A tyrosine, the only aromatic residue of the site, sits in a loop just past a proline and a lysine. Nearby lie a short, alanine-rich helix and a second loop. This surface belongs to a DUF2190 family protein from a Candidatus Woesearchaeota archaeon, and the sequence may be just one domain of it.

Target: MAIITSYPVVQPEKGDYLIGSKIDNTGGQVNPTKNFTVESVVNVVFSGLPKYQDNAAALAGGLAVGQQYQTNGLGAAPLNVAGIVMIVQ

The binder is an antibody Fv with a heavy chain (HC) and a light chain (LC), each numbered sequentially.

Starting design: VH: QVQLKQSDAELVKPGASVKISCKASGYTSTYAVDHWVKQKPEQGLDWIGYILLEDGITKYNEKFKDKVTLTADKSSSTASMHLNSLTSEDSAVYFCKRNVQGLQYWGQGTTLTVSS VL: DILMTQSHKFMSTSVGDRVSITCKASQDVQYMVAWYQQKPGRSPKVLIYSASNRYTGVPDRFTGSGSGTDFTLTISNVQSEDLTDYFCQQTQDSPQTFGVGTKLELK

This is the structural model for those sequences.
């Protein structure tokens, strides 16, 4: 079994695979090992950003300075549009 | 080690006002958020609101908006909660909780007793 | 306001058992749920943040799970010191509401 650090470091492409465990939320873990494309992992990361109206709400929700969130559309202009990626200040 | 120290227990008469303070020691940070929470005996926790120490931005639970005013002094890392027009329904333990860079710290609680 | 419902106010267990305490949000709060332990006369102590992350210093027997509206705190190998109160809180929306709590007591 090879140690991961013995492999060359390469630039991935979006169609490349990562191996991981897929959790079945219906009652247990059955046949969990799956391939995930790089693209699918990236899409999950961005769709999972916490939603806050503005910087104050993000801090109050427990985010630290430098963490990312997306707007929920409930802020004052110009933050009254959902889906704007923000960095906590 | 960061610690929050709240002001001492208060016994007050109906109609009075009180100020409960919450001071941090062990660090100073302008990115801190101070939350306030009310707990009546054998009951759950009610979220009152927060204040950002950096700029004084506040958010209140509507249920407390006419009762509570939050203030902050960032130079001393102190947040204060002002309660007005006290009634027996305001008798509770009040906690401050400070969020700092993803960490949270709780004050020891301040018991407020409103008795005629 | 988002209602956080803990369906059991009391739960009985024995030392060494596994117990799960549930919390349901009235609307989607993503992963923005924290779990707290509170002993009588003491301040709440955070156990879990962001639904599943153990706070520093919290024993491995405490695990959090769930997302969206359904959340669970699981205590494996219950110890006598764990027989106290547990609250969930959503931290996504103001007011950042708490569940009414679940008291874990000896069977």
């Amino acid at each position: 079994m090879a140690i991961i650090t013995s492999y060359p470091v390469v630039q991935p492409e979006k169609g490349d695979y990562l191996i991981g465990s897929k959790i079945d939320n219906t009652g247990g873990q059955v046949n969990p090992t799956k391939n995930f494309t790089v693209e699918s992992v990236v899409n999950v990361v961005f769709s999972g950003l916490p939603k806050y109206q503005d910087n104050a709400a993000a801090l109050a929700g427990g985010l630290a300075v430098g963490q990312q969130y997306q707007t929920n559309g409930l802020g004052a202009a110009p933050l009254n549009v959902a889906g704007i990626v923000m960095i906590v200040q | 080690q960061v610690q929050l120290k709240q002001s001492d227990a208060e016994l007050v008469k109906p109609g009075a006002s009180v100020k409960i303070s919450c001071k941090a020691s062990g660090y100073t940070s302008t990115y801190a958020v101070d939350h306030w929470v009310k707990q009546k005996p054998e009951q759950g926790l009610d979220w009152i609101g927060y204040i950002l120490l950096e700029d004084g931005i506040t958010k209140y639970n509507e249920k407390f908006k006419d009762k509570v005013t939050l203030t902050a002094d960032k130079s001393s890392s102190t947040a204060s909660m002002h309660l007005n027009s006290l009634t027996s329904e305001d008798s509770a333990v009040y906690f401050c909780k400070r969020n700092v860079q993803g960490l949270q710290y709780w004050g020891q609680g301040t018991t407020l007793t409103v008795s005629s | 306001d988002i209602l956080m419902t803990q369906s059991h106010k009391f739960m009985s267990t024995s030392v060494g058992d596994r117990v799960s305490i549930t919390c349901k949000a009235s609307q989607d709060v993503q992963y923005m749920v924290a779990w707290y332990q509170q002993k009588p006369g003491r301040s709440p102590k955070v156990l879990i943040y962001s639904a599943s992350n153990r706070y520093t210093g919290v024993p491995d027997r405490f695990t959090g799970s769930g997302s969206g509206t359904d959340f669970t705190l699981t205590i494996s190998n219950v110890q006598s010191e764990d027989l106290t109160d547990y609250f969930c809180q959503q931290t996504q929306d103001s007011p950042q509401t708490f569940g009414v709590g679940t008291k874990l007591e000896l069977k």

All structures and verdicts on binding here are computed predictions of interface quality, unsupported by any experiment. Each variant is built on and compared with the reference, the best design so far. Residues marked HC or LC are the binder's.

## HC position 31

How does HC Y31T, in CDR-H1, compare with the starting design?

It is favored by the calculation and becomes the reference. The tyrosine rests against target V65 and Q89, while threonine keeps only V65. The ring's reach to Q89, at the end of the target chain, appears dispensable, and a compact side chain may fit this edge more easily.

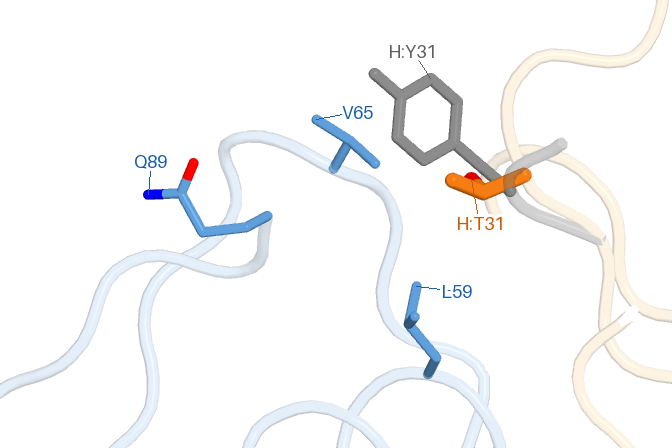
HC Y31T beside target L59, V65 and Q89, with the old side chain gray, the new one orange and target residues blue. Each close-up shows one of several predicted models, with close polar atoms joined by dashes; the text goes by what most predictions agree on, which may be fewer bonds.

## HC position 52

What does HC L52I do in CDR-H2?

The calculation disfavors it, so leucine stays. Both isomers lie against A56 in the target's helix, and the contacts alone do not explain the difference. Isoleucine branches closer to the backbone, which may make it a poorer match for the same small surface.

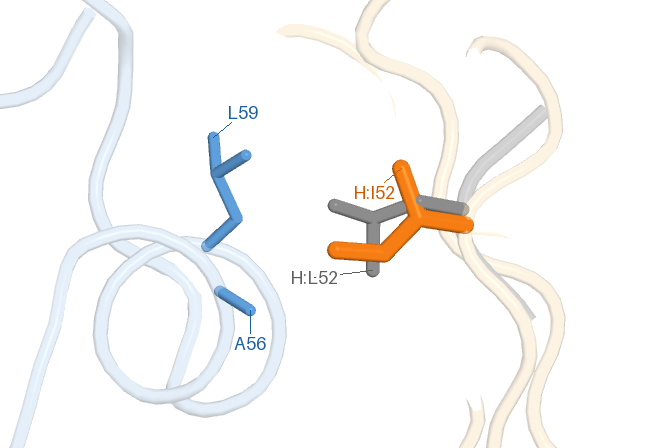
HC L52I with target A56 and L59.

## HC position 33

How does HC V33R fare in CDR-H1?

It is strongly disfavored and is dropped. Valine meets target L59 and A60, a nonpolar patch on the helix, whereas the arginine variant cannot be placed reliably on the target. A long, charged side chain probably finds neither room nor a polar partner there.

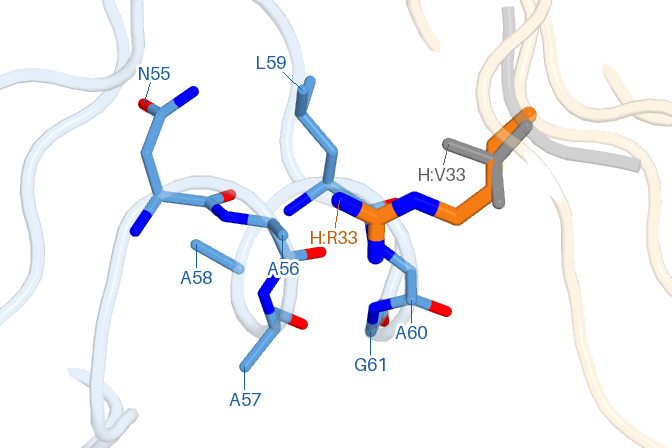
HC V33R laid onto the earlier design's pose, with target N55 through G61.

## LC position 92

What follows from LC Q92K in CDR-L3?

The calculation disfavors this variant by a wide margin, and glutamine remains. In the reference it only grazes target K51 and Y52, yet with lysine no dependable complex emerges. A positive charge next to K51 could be repelled, though such light contact does not fully account for so large a loss.

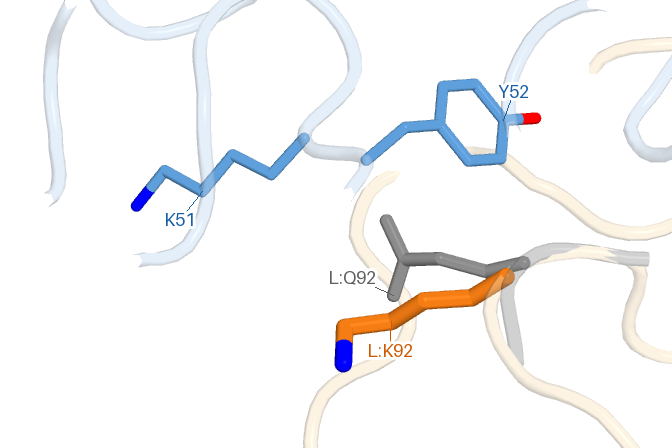
LC Q92K with target K51 and Y52.

## HC positions 30 and 101

What happens with HC T30S+Q101N, in CDR-H1 and CDR-H3?

The pair is favored by the calculation and is carried forward. HC position 30 has no consistent target contact with either residue. HC Q101 merely brushes target A64 and V65 in the reference, while the shorter asparagine sits against A64 and hydrogen-bonds to the V65 backbone.

Other contacts shift too. HC T31 moves from target V65 to L59, HC I57 gains A56 and LC Y31 gains P50, while LC Q30 loses its packing and backbone hydrogen bond with K51. A better-placed amide at HC 101 is a plausible cause of the gain, but neither substitution is tested alone.

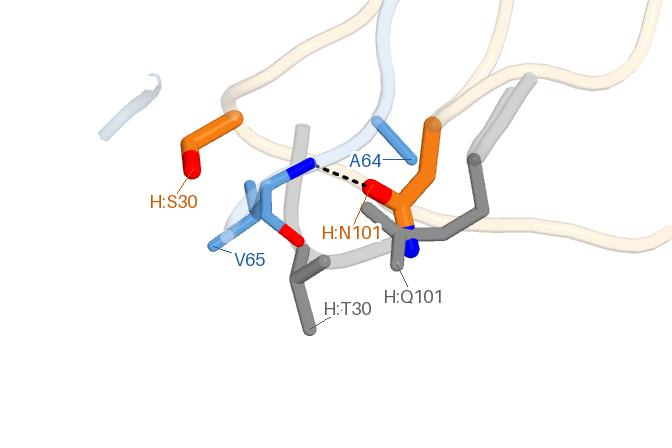
HC T30S+Q101N with target A64 and V65.

## HC position 31 again

Where does HC T31F rank?

It is disfavored by the calculation, and threonine is kept. Phenylalanine gives up target L59 for V65 and Q89, the partners of the original tyrosine. Across the interface, LC Q30 regains its contacts with K51 and LC Y31 bonds to the G48 backbone. However, LC Y31 leaves P50, LC M32 leaves L63, and LC Q92 loses a hydrogen bond to the K51 backbone.

Both aromatic residues have now trailed threonine, which suggests that a ring here nudges the antibody into a less suitable seating.

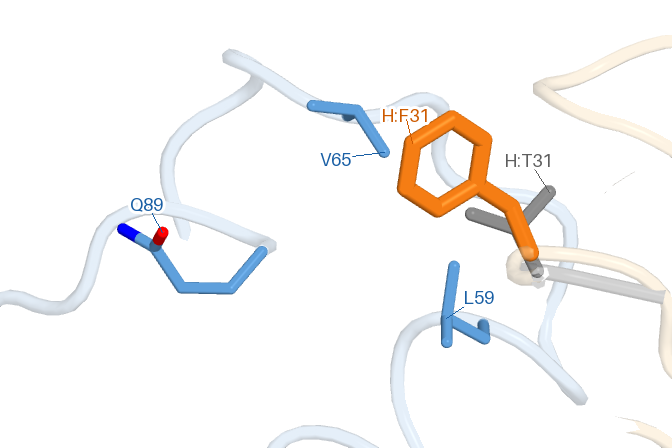
HC T31F with target L59, V65 and Q89.

## LC position 92 again

What is the effect of LC Q92W?

The calculation strongly disfavors it, leaving the reference in place. By now the glutamine lies against target K51 and Y52 and hydrogen-bonds to the K51 backbone. Tryptophan yields no trustworthy pose. Since lysine also fares badly, charge cannot be the whole story: the position seems to suit a slim, neutral amide.

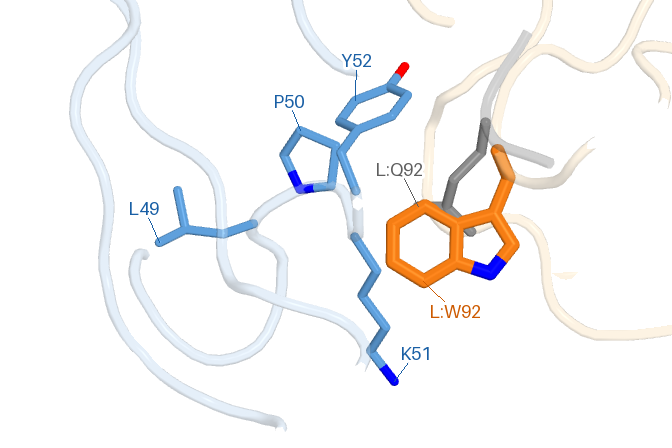
LC Q92W laid onto the earlier design's pose, with target L49, P50, K51 and Y52.

## HC position 50

How is HC Y50S, in CDR-H2, judged?

This variant is heavily disfavored and set aside. The tyrosine covers target A60, and with serine the predicted arrangement becomes uncertain. Serine retains a hydroxyl but lacks the ring, so the likely loss is a broad surface against the alanine's methyl group.

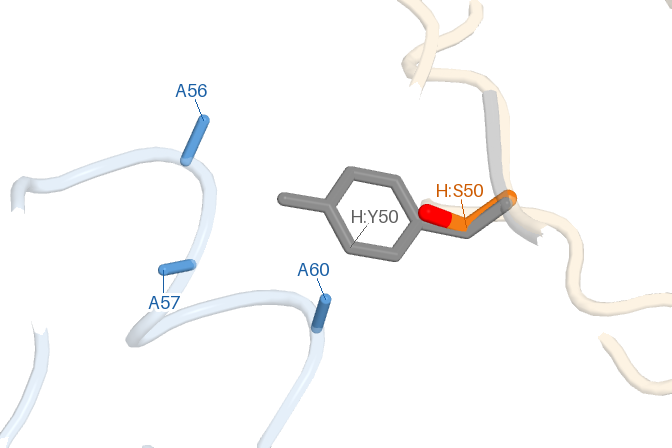
HC Y50S laid onto the earlier design's pose, with target A56, A57 and A60.

## HC positions 50 and 102

What comes of HC Y50R+G102K, in CDR-H2 and CDR-H3?

The calculation disfavors the combination sharply, and neither substitution is retained. Arginine replaces the ring on target A60, and lysine replaces a glycine that skims G62, L63 and A64. No convincing complex results. Both add charge beside an uncharged surface, and the lysine may also crowd the loop, but their effects cannot be separated.

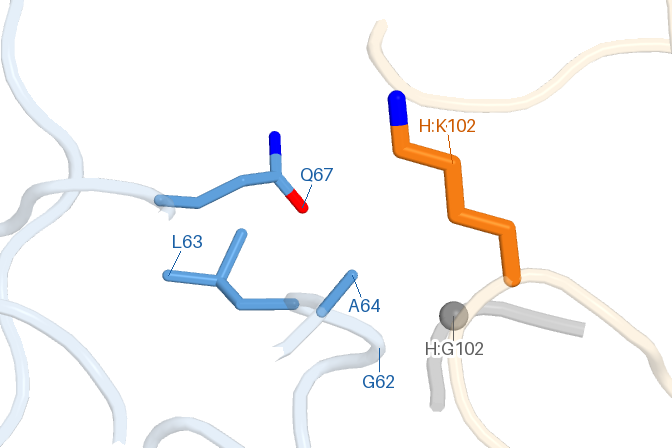
HC G102K laid onto the earlier design's pose, with target G62, L63, A64 and Q67.

## LC position 30

How does LC Q30S perform in CDR-L1?

It is favored by the calculation and becomes the new reference. Glutamine hydrogen-bonds to the backbone of target S47 and L49 and leans on L49 and P50. Serine bonds to the G48 backbone instead and keeps the P50 contact. A short side chain may let the two loops settle together more comfortably, even though it touches less.

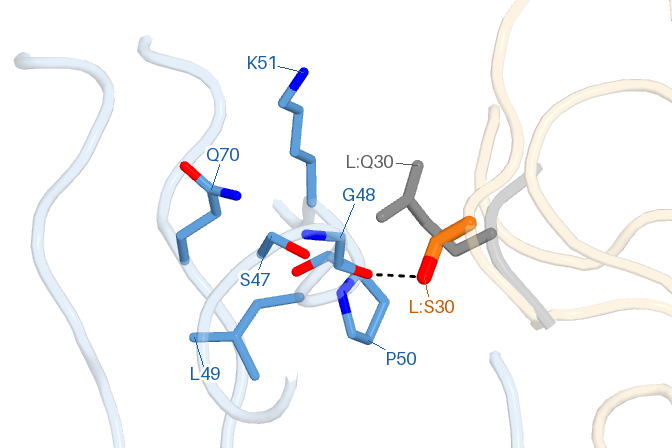
LC Q30S with target S47 through K51 and Q70.

## HC positions 99 and 100

What does the calculation make of HC N99A+V100I in CDR-H3?

It strongly disfavors the pair, which is discarded. HC N99 has only glancing contact with target L59, A60 and G62, and HC V100 has none that persists. Even so, the variant has no reliable placement. These contacts do not explain the result, and this variant alone cannot show which substitution is responsible.

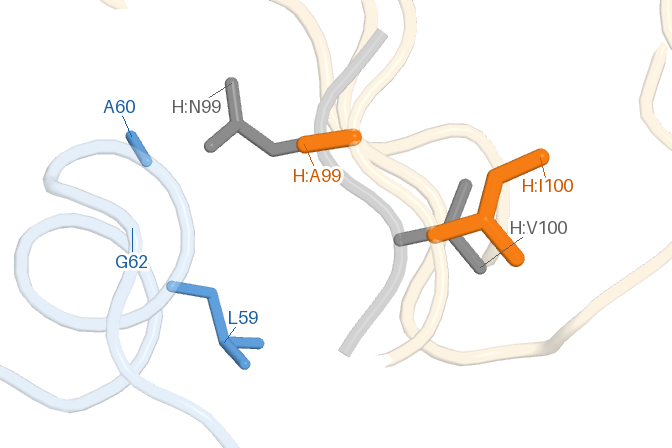
HC N99A+V100I laid onto the earlier design's pose, with target L59, A60 and G62.

## HC position 99

What does HC N99A do on its own?

It too is strongly disfavored, so asparagine stays. Again the pose is uncertain, showing that this substitution is enough to produce a loss like the pair's. Given how lightly asparagine touches target L59, A60 and G62, it may serve to shape CDR-H3 or to fill space that alanine leaves empty.

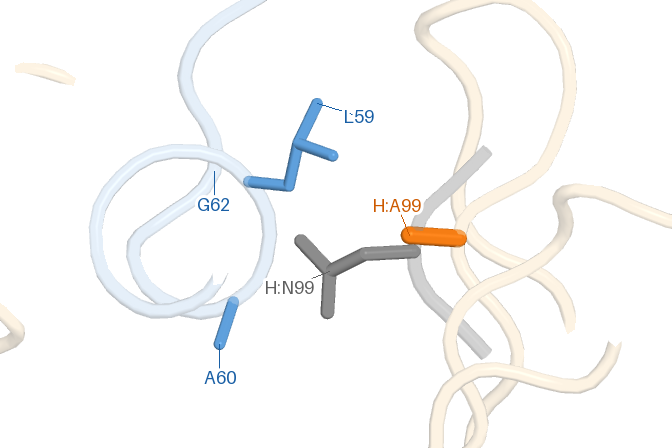
HC N99A laid onto the earlier design's pose, with target L59, A60 and G62.

## HC position 57 and LC position 31

How does HC I57L + LC Y31N, in CDR-H2 and CDR-L1, turn out?

The calculation disfavors it severely, and the reference holds. HC I57 rests on target A56 and LC Y31 on P50, but the variant has no well-defined pose. Aromatic rings often pair well with proline, so losing the tyrosine is a reasonable suspect. The altered branching at HC 57 could matter as well.

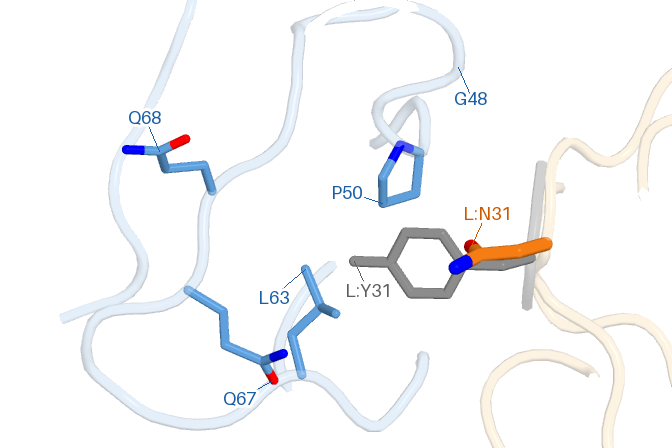
LC Y31N laid onto the earlier design's pose, with target G48, P50, L63, Q67 and Q68.

## HC position 99 and LC position 30

Where does HC N99R + LC S30A land?

It is neither favored nor disfavored by the calculation, and is not adopted. Arginine lies against target G62. Alanine keeps the contact with P50 but cannot make serine's hydrogen bond to G48.

Opposing effects could be cancelling. Still, HC 99 accepts a long polar residue in this setting, and small size may matter more than the hydroxyl at LC 30.

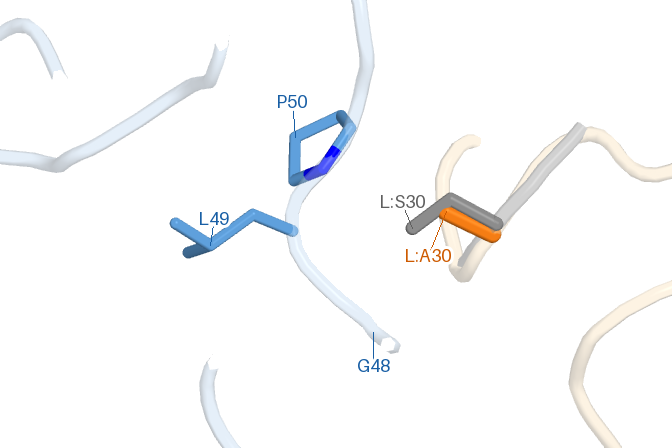
LC S30A with target G48, L49 and P50.

## HC position 100

What does HC V100I do by itself?

The calculation is essentially indifferent, so valine is kept. Neither residue holds a contact with the target, although neighboring HC N99 gains a hydrogen bond to the A60 backbone. This further points to HC N99A as the source of the earlier pair's loss.

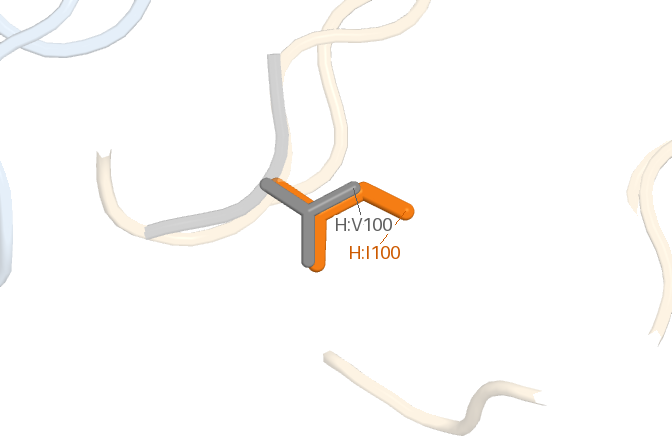
Close-up of HC V100I, with no target residue near enough to be drawn.

## LC position 55

What results from LC Y55H in CDR-L2?

It comes out about level with the reference and is not taken up. Neither ring engages the target consistently. LC M32 picks up contacts with target Y52 and G62, but these bring no clear predicted benefit.

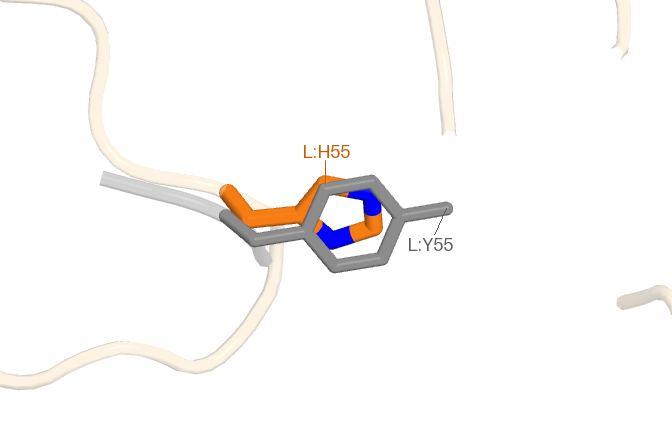
Close-up of LC Y55H, with no target residue near enough to be drawn.

## The resulting design

The best design overall carries HC T30S+Y31T+Q101N and LC Q30S. The calculation favors it strongly over the start, though confidence in its predicted interface is only moderate.

Final design: VH: QVQLKQSDAELVKPGASVKISCKASGYTSSTAVDHWVKQKPEQGLDWIGYILLEDGITKYNEKFKDKVTLTADKSSSTASMHLNSLTSEDSAVYFCKRNVNGLQYWGQGTTLTVSS VL: DILMTQSHKFMSTSVGDRVSITCKASQDVSYMVAWYQQKPGRSPKVLIYSASNRYTGVPDRFTGSGSGTDFTLTISNVQSEDLTDYFCQQTQDSPQTFGVGTKLELK

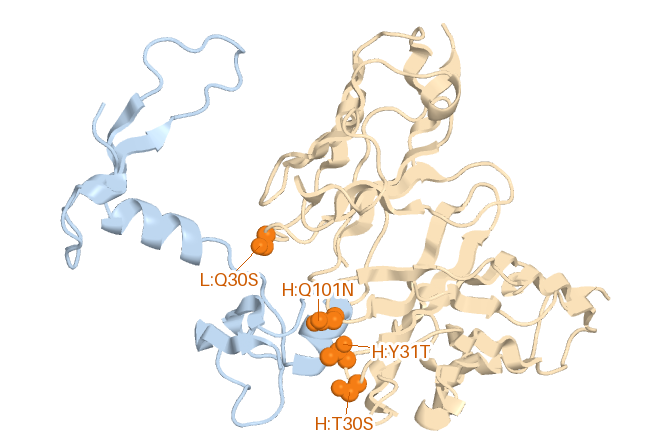
The whole final complex, with the target pale blue, the binder pale orange and side chains that differ from the start as orange spheres.

## What this target wants

On the target's helix, the predictions favor closely fitted, uncharged side chains: leucine at HC 52 against A56, compact threonine at HC 31 against L59, valine at HC 33 against L59 and A60, and tyrosine at HC 50 over A60. HC I57 adds contact with A56. Around target P50, they favor a small residue at LC 30, alongside LC Y31 and M32.

The modelled hydrogen bonds go largely to target backbone, which suits neutral polar groups. HC H35 and LC Q96 reach A60, HC N101 reaches V65, LC S30 reaches G48, and LC Q92 reaches K51. LC T91 bonds to Y52 and G61. Of these, HC H35, LC T91 and LC Q96 are never varied, so their importance is untested.

The predictions argue against aromatic rings at HC 31, arginine at HC 33, serine at HC 50, isoleucine at HC 52, and lysine or tryptophan at LC 92. They also argue against trimming HC 99 to alanine, despite its faint contacts. HC Y50R+G102K and HC I57L + LC Y31N are disfavored as pairs, while HC 100 and LC 55 tolerate the conservative substitutions tried.